Scientist: The target is a MarR family transcriptional regulator from Pandoraea sputorum: MGLVRRLRREAERHDIPFSQISILGAIDRFRGAANPSLLAASEGLRSSNLAALLKRLDDDGLVLRERDVSDKRKTLVSLTDRGRTKLQEHRSRRDLWLNDMIRMHLSEREQEVLFKAGTLMERLALTTEQSVPDTGNPK

The starting design is a 66-residue minibinder: MTKEESIKKMAEEMRELAKELKEKGYSRKEIFKELYKLMRENYPELAKNIADRIFFQIIAIELILD

How does it sit on the target?

Colleague: Binder helix 1 lies along target S92, D95 and L96 and reaches D28 and R31. Helix 4 covers target L98, I102, F115 and M121, while helix 2 meets E122 and E129. All structures and binding effects here come from computation, not measurement. Each candidate edits the parent sequence, the best binder so far.

Scientist: Binder I7 touches target D95, L96 and N99, while K19 and E23 form salt bridges with target D28 and R31, respectively. Does I7L/K19E/E23A make the binder less sticky?

Colleague: Yes, far less sticky in the prediction, so the parent sequence stays. L7 keeps only target L96, and A23 has no steady partner. E19 pairs with target R31 but sits near D28. Thinner packing and repulsion between acids may both contribute.

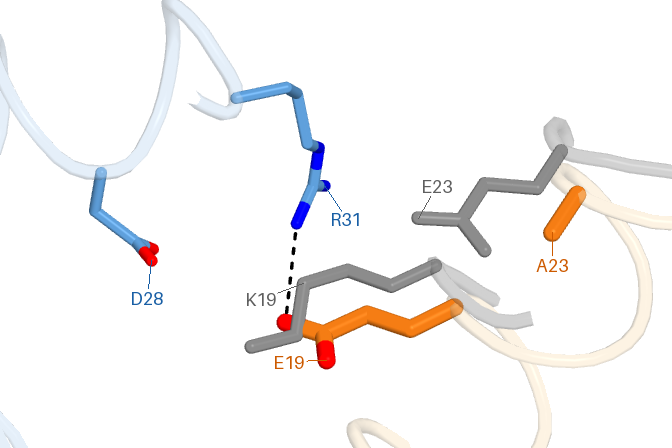
K19E/E23A near target D28 and R31, with old side chains gray, new ones orange and target residues blue. Dashes in these pictures mark polar contacts in a single prediction; the discussion ignores those that don't recur across predictions.

Scientist: Binder R53 and Q57 rest on target F115, and Q57 also touches G118 and hydrogen-bonds to T119, E122 and the F115 backbone. Which direction does binding move with R53F/Q57R?

Colleague: Steeply downward, as modelled, and neither edit is kept. No reliable bound arrangement emerges. Arginine may be too long to reproduce glutamine's hydrogen bonds, though its effect isn't isolated.

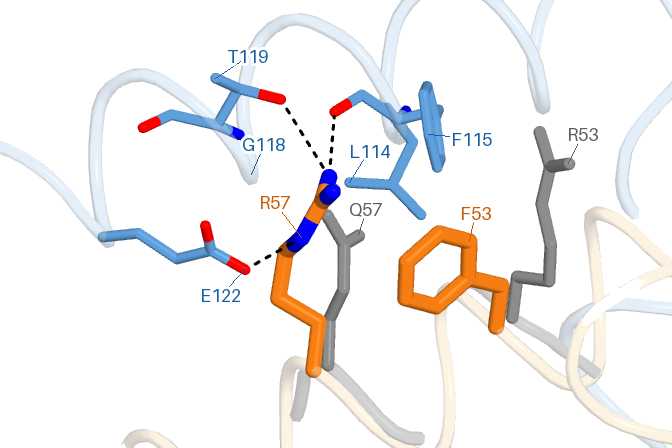
R53F/Q57R with target F115, G118, T119 and E122.

Scientist: Binder E23 pairs with target R31, Q57 lies over G118, and I61 meets M121 and E122. Would you expect E23A/Q57F/I61F to destabilise the complex?

Colleague: Yes, severe destabilisation is predicted, so these are dropped. The binder's placement becomes uncertain. Two added rings could crowd the target helix, and phenylalanine cannot supply glutamine's hydrogen bonds.

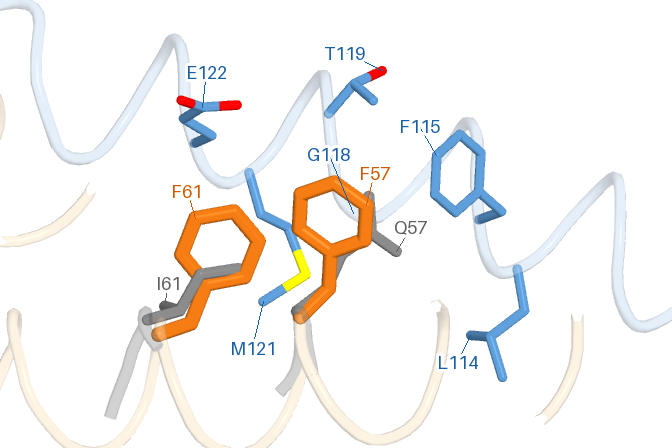
Q57F/I61F with target F115, G118, M121 and E122.

Scientist: Take just I7L/K19E, where binder I7 touches target D95, L96 and N99, and K19 pairs with D28. Does it bind more or less avidly?

Colleague: Far less avidly, by prediction, and the pair is discarded. Again L7 touches only target L96 and E19 pairs with R31, while binder F55 loses target L98. The earlier drop therefore doesn't require E23A, but these two edits remain unseparated.

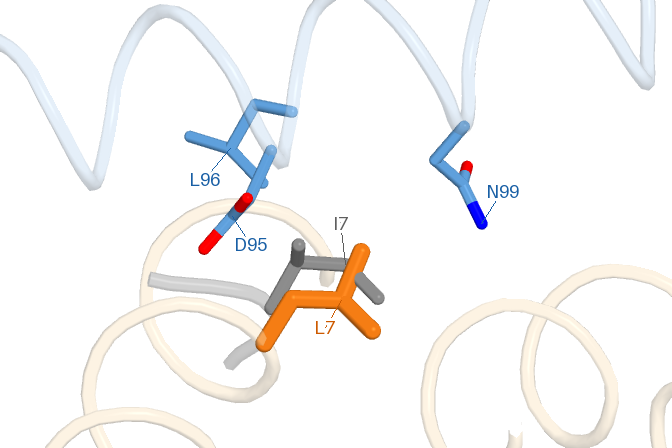
I7L with target D95, L96 and N99.

Scientist: Binder E4 touches target L96, E23 pairs with R31, and E62 with R94. What's the binding verdict on E4P/E23D/E62P?

Colleague: Unfavorable: much weaker predicted binding, so the parent sequence stands. There is no dependable pose. Both prolines fall within helices and lack a backbone hydrogen-bond donor, so they may disturb the fold.

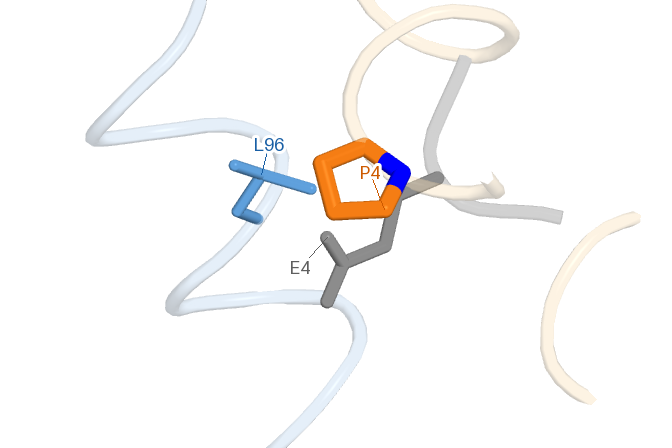
E4P with target L96.

Scientist: Binder K3 sits near the similarly charged target R103, E20 has no steady partner, and F32 touches target E122. With K3Y/E20D/F32M, does the binder become less sticky?

Colleague: No, it is predicted to be stickier, and this becomes the parent sequence. Y3 hydrogen-bonds to target N99 and leans on R103. D20 stays free, M32 keeps target E122, and binder I64 gains target L126. Replacing repulsion with packing plausibly helps, though the edits share the credit.

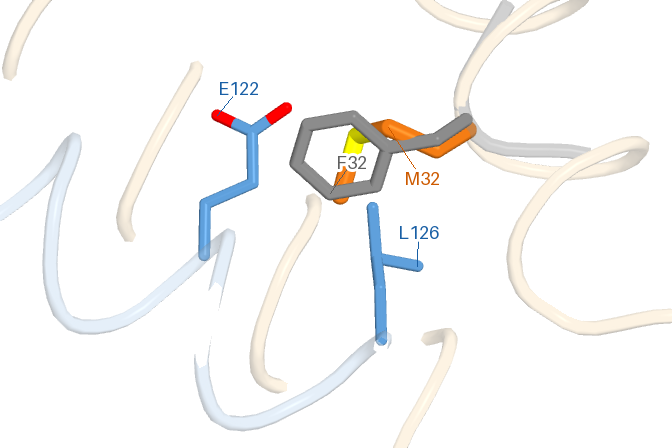
F32M with target E122 and L126.

Scientist: Binder K19 engages target D28 and R31, Y36 hydrogen-bonds to E122, and D66 touches R29. Which way does binding move with K19Q/Y36F/D66Y?

Colleague: Far downward in the prediction, so none carries forward. Q19 retains only packing against target R31, and Y66 has no lasting contact. F36 still touches target E122 but lacks the hydroxyl to bond with it. The lost polar interactions may add up.

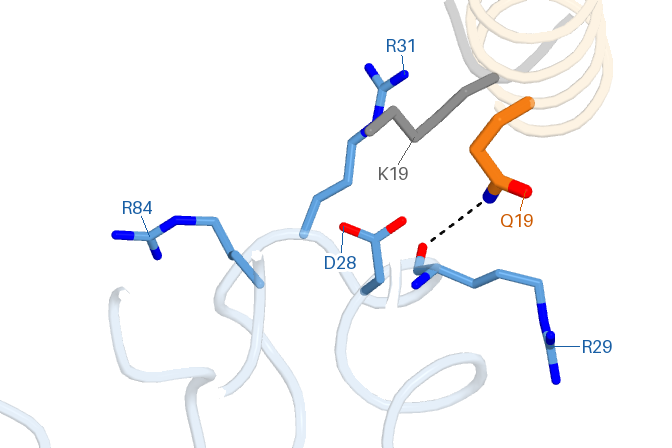
K19Q with target D28, R29 and R31.

Scientist: Binder A11 and D52 graze target D95 and N99, respectively, while I50 covers Q111, E112 and F115. Would A11E/I50V/D52E destabilise the complex?

Colleague: Yes, greatly, as computed, and the candidate is set aside. Its position is too uncertain to assign contacts. Possibly E11 repels target D95 while the shorter valine covers less surface.

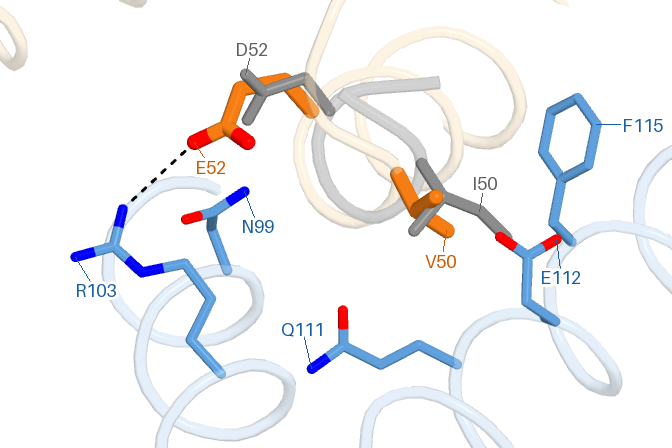
I50V/D52E with target N99, Q111, E112 and F115.

Scientist: Binder E4 rests against target L96, and D66 against R29. After E4V/D66Y, is binding more or less avid?

Colleague: Less avid, the prediction suggests, so the parent sequence remains. V4 keeps target L96, Y66 only brushes R29, and binder Y3 gains a hydrogen bond to target R103. An acidic end may suit the target's arginine better than a bulky ring does.

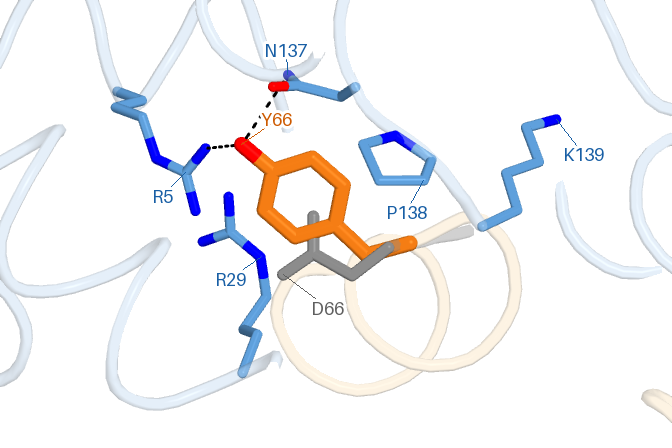
D66Y with target R5, R29 and K139.

Scientist: Binder A11 skims target D95, A51 skims the area around I102, and F55 sits against D95, L98 and N99. What's the verdict on A11L/A51V/F55R?

Colleague: Unfavorable: far weaker modelled binding, and nothing is kept. L11 and V51 pack more closely, but R55 leaves target L98 and approaches R103, while hydrogen-bonding to N99. Binder Y3 also loses its contacts. A positive charge probably fits this partly hydrophobic site poorly.

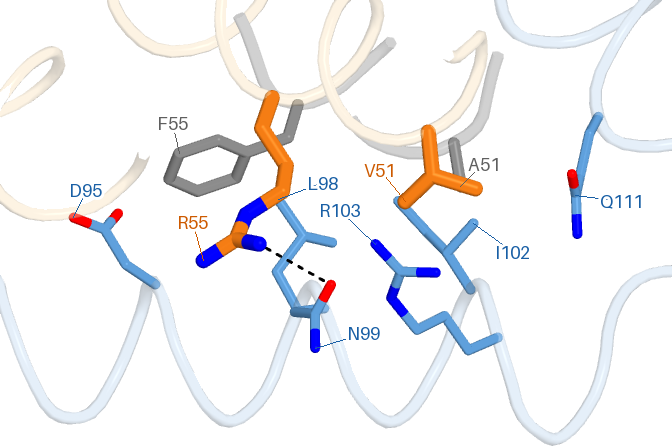
A51V/F55R with target L98, N99, I102 and R103.

Scientist: Binder Y3 contacts target N99 and R103, and E4 touches L96. Binder R28 bonds with target A125, T128 and E129. Does Y3M/E4Y/R28G make it less sticky?

Colleague: Yes, less sticky by prediction, so these edits go. M3 loses the bond to target N99, and G28 keeps only a backbone hydrogen bond to E129. Y4 gains one to target D100, apparently too little compensation. Glycine may also loosen helix 2.

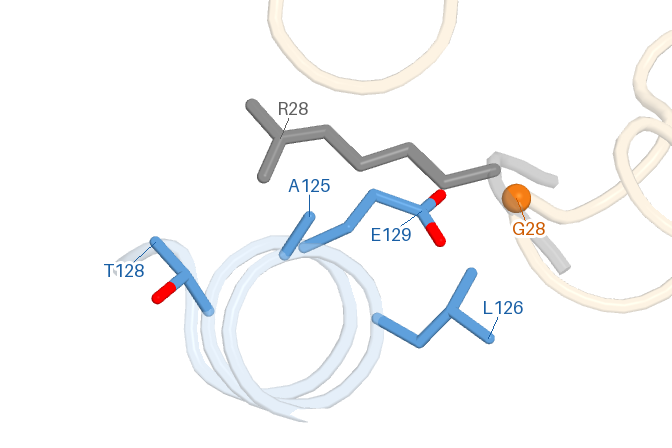
R28G with target A125, T128 and E129.

Scientist: Binder K8 lies on target S92 and L96, K29 grazes L126 and E129, and R53 touches F115. Where does binding go with K8L/K29L/R53Y?

Colleague: Downward, as computed, leaving the parent sequence in place. L8 keeps both partners, L29 has no steady one, and Y53 adds hydrogen bonds to target G118, T119 and E122. Binder I7 loses target L96, but the contacts don't clearly explain the decline.

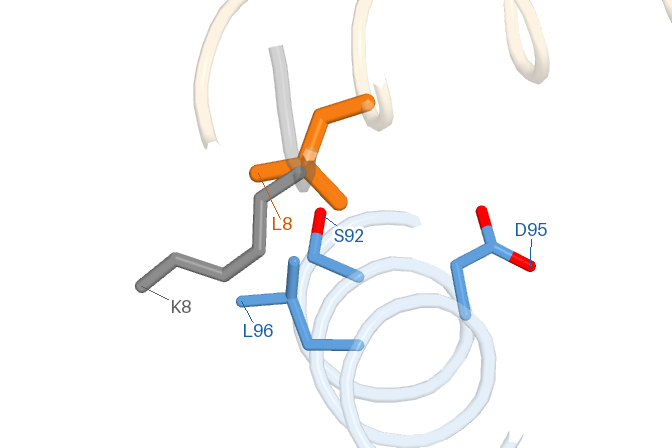
K8L with target S92, D95 and L96.

Scientist: Binder K19 pairs with target D28 and contacts R31, and Y36 hydrogen-bonds to E122. Would you expect K19F/Y36K to destabilise the complex?

Colleague: No, it is predicted to be stabilised, and both edits join the parent sequence. F19 spreads across target D28, R29 and R31, while K36 forms a salt bridge with E122. Either could help, since rings can pack against arginines and lysine complements an acid. The salt bridge at position 19 appears replaceable.

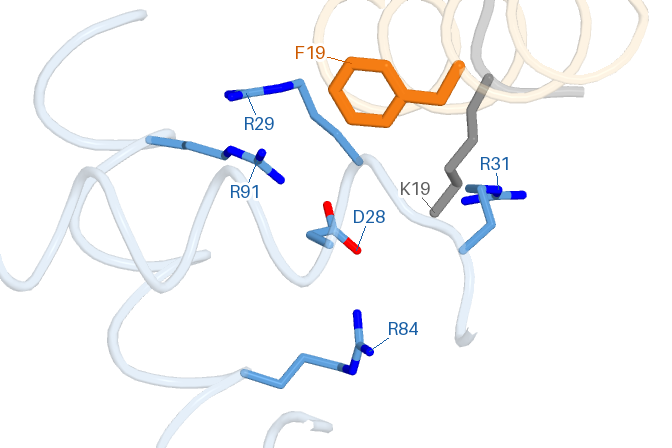
K19F with target D28, R29 and R31.

Scientist: Binder K36 now pairs with target E122, and F55 covers D95, L98 and N99. After K36R/F55D, does it bind more or less avidly?

Colleague: Much less avidly, as modelled, so neither stays. R36 preserves the salt bridge, whereas D55 hardly reaches the target. Losing the ring is the likelier cause, consistent with the drop in the candidate containing F55R.

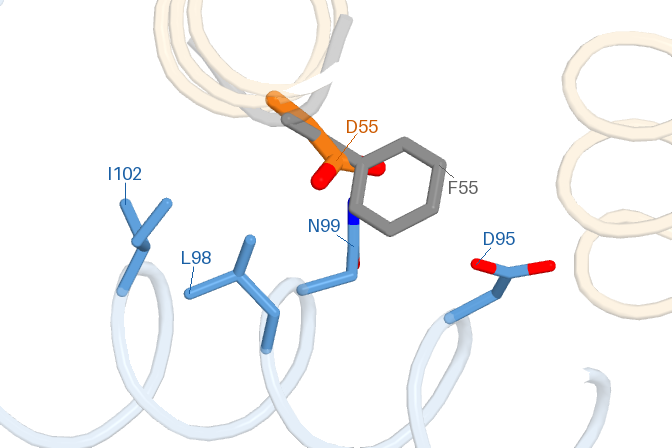
F55D with target D95, L98, N99 and I102.

Scientist: Binder T2 has no steady contact, E23 touches target R31, and L65 touches A125. What's the binding verdict on T2S/E23A/L65M?

Colleague: Favorable: stronger predicted binding, making this the parent sequence. S2 remains free, A23 just brushes target R31, and M65 keeps A125. Binder E16 even loses a salt bridge to target R31, so the contacts leave this gain unexplained.

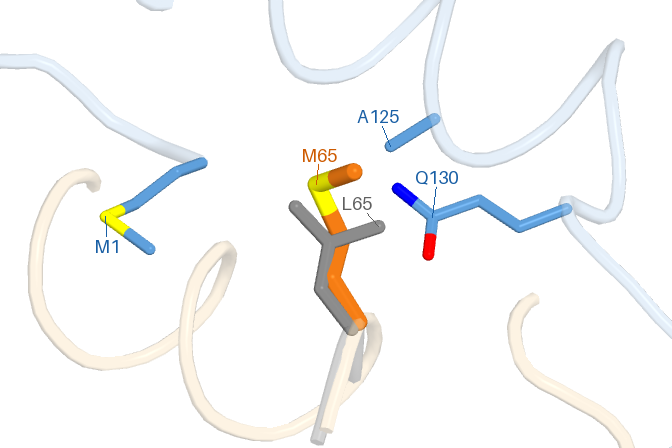
L65M with target M1, A125 and Q130.

Scientist: Binder R53 touches target F115, and I54 nestles among I102, Q111, L114 and F115. Is the R53F/I54Y variant less sticky?

Colleague: Yes, far less in the prediction, and it is dropped. F53 keeps target F115, Y54 trades Q111 for G118, and binder Q57 loses its hydrogen bond to the F115 backbone. Tyrosine may be too large for the space isoleucine fills.

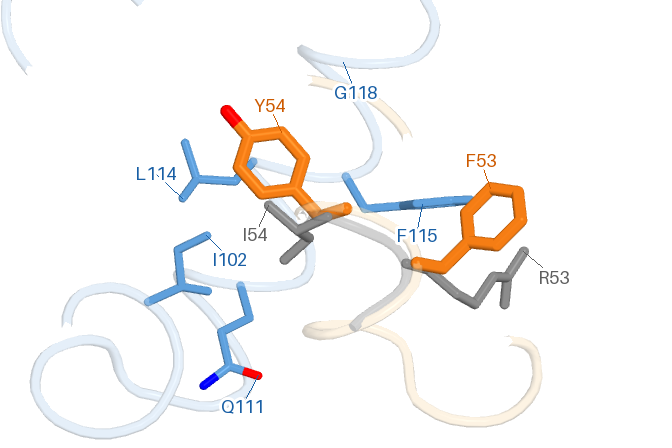
R53F/I54Y with target I102, Q111, L114, F115 and G118.

Scientist: Binder E12 grazes target Q88, and I58 rests on L98. Which direction does binding move with E12Q/I58A?

Colleague: Nowhere much; predicted binding stays about flat, and the parent sequence is retained. Q12 brushes target R91, A58 scarcely reaches L98, and binder I64 gains target A125. Position 58 may contribute little, or the new packing may compensate.

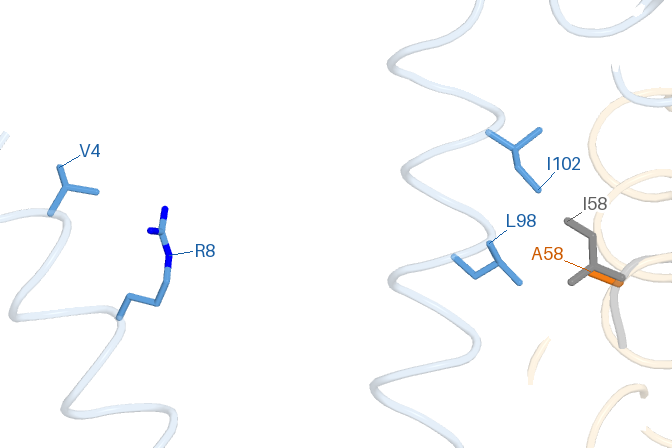
I58A with target L98 and I102.

Scientist: Binder R53 lies against target F115, while E62 now lacks a steady partner. Would R53E/E62H destabilise the complex?

Colleague: No, computed stability is about the same, and the edits aren't adopted. E53 still touches target F115, and H62 stays free. Tolerance of a reversed charge suggests that position 53 packs through its side-chain carbons.

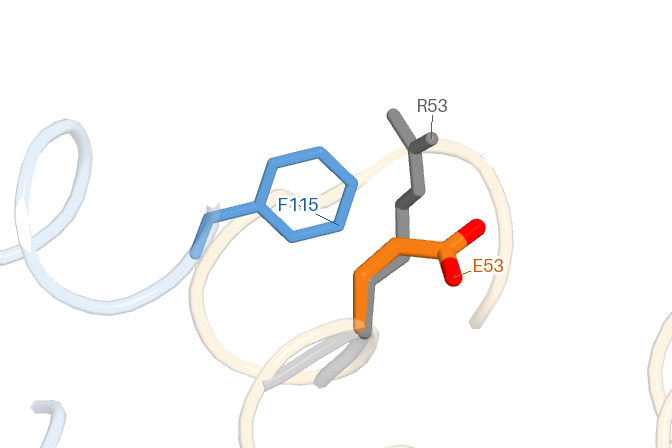
R53E with target F115.

Scientist: Binder I7 touches target L96 and N99, and I64 touches L126. After I7H/I64M, is binding more or less avid?

Colleague: Less avid, by prediction, so neither is kept. M64 retains target L126, but H7 and binder K8 both lose target L96, and binder Y3 shifts its hydrogen bond from target N99 to R103. The more polar histidine probably suits that leucine less well.

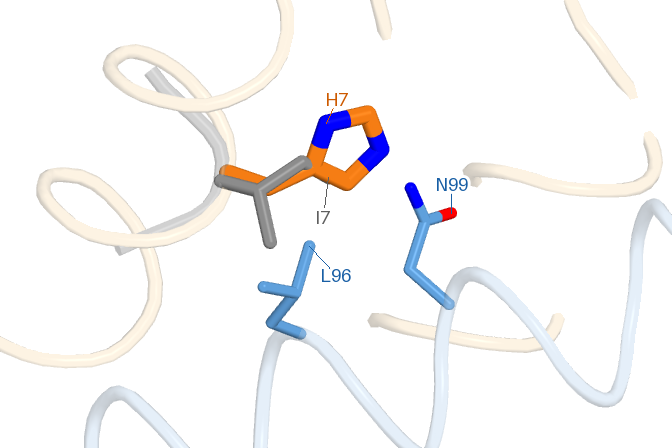
I7H with target L96 and N99.

Scientist: Which design comes out best overall?

Colleague: The one carrying T2S/K3Y/K19F/E20D/E23A/F32M/Y36K/L65M: MSYEESIKKMAEEMRELAFDLKAKGYSRKEIMKELKKLMRENYPELAKNIADRIFFQIIAIELIMD

It is predicted to bind far better than the start, with a confidently modelled interface in which binder D20 also forms a salt bridge with target R31.

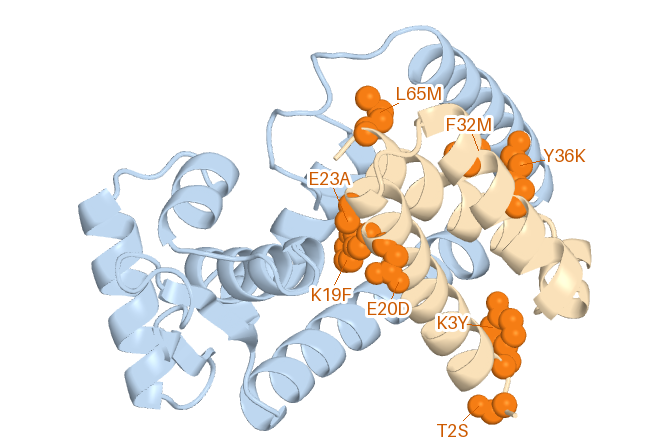
The whole final complex, with the target pale blue, the binder pale orange and side chains that differ from the start as orange spheres.

Scientist: What does this target want from a binder?

Colleague: Since the edits come in groups, individual preferences are inferences. The predictions favor a closely fitted helix 4: isoleucine at 54 against target I102, L114 and F115, phenylalanine at 55 against L98, and glutamine at 57 bonding to T119 and the F115 backbone.

Around that, they favor binder Y3 beside target N99 and R103, I7 on target L96, and a ring at 19 across target D28, R29 and R31. They also favor keeping binder R28 near target A125 and E129, and lysine at 36 facing target E122. Binder positions 58 and 62 look more forgiving, as does the charge at 53.

They argue against helical prolines, charges at 55, bulkier residues at 54 or 57, and an acid facing target D28.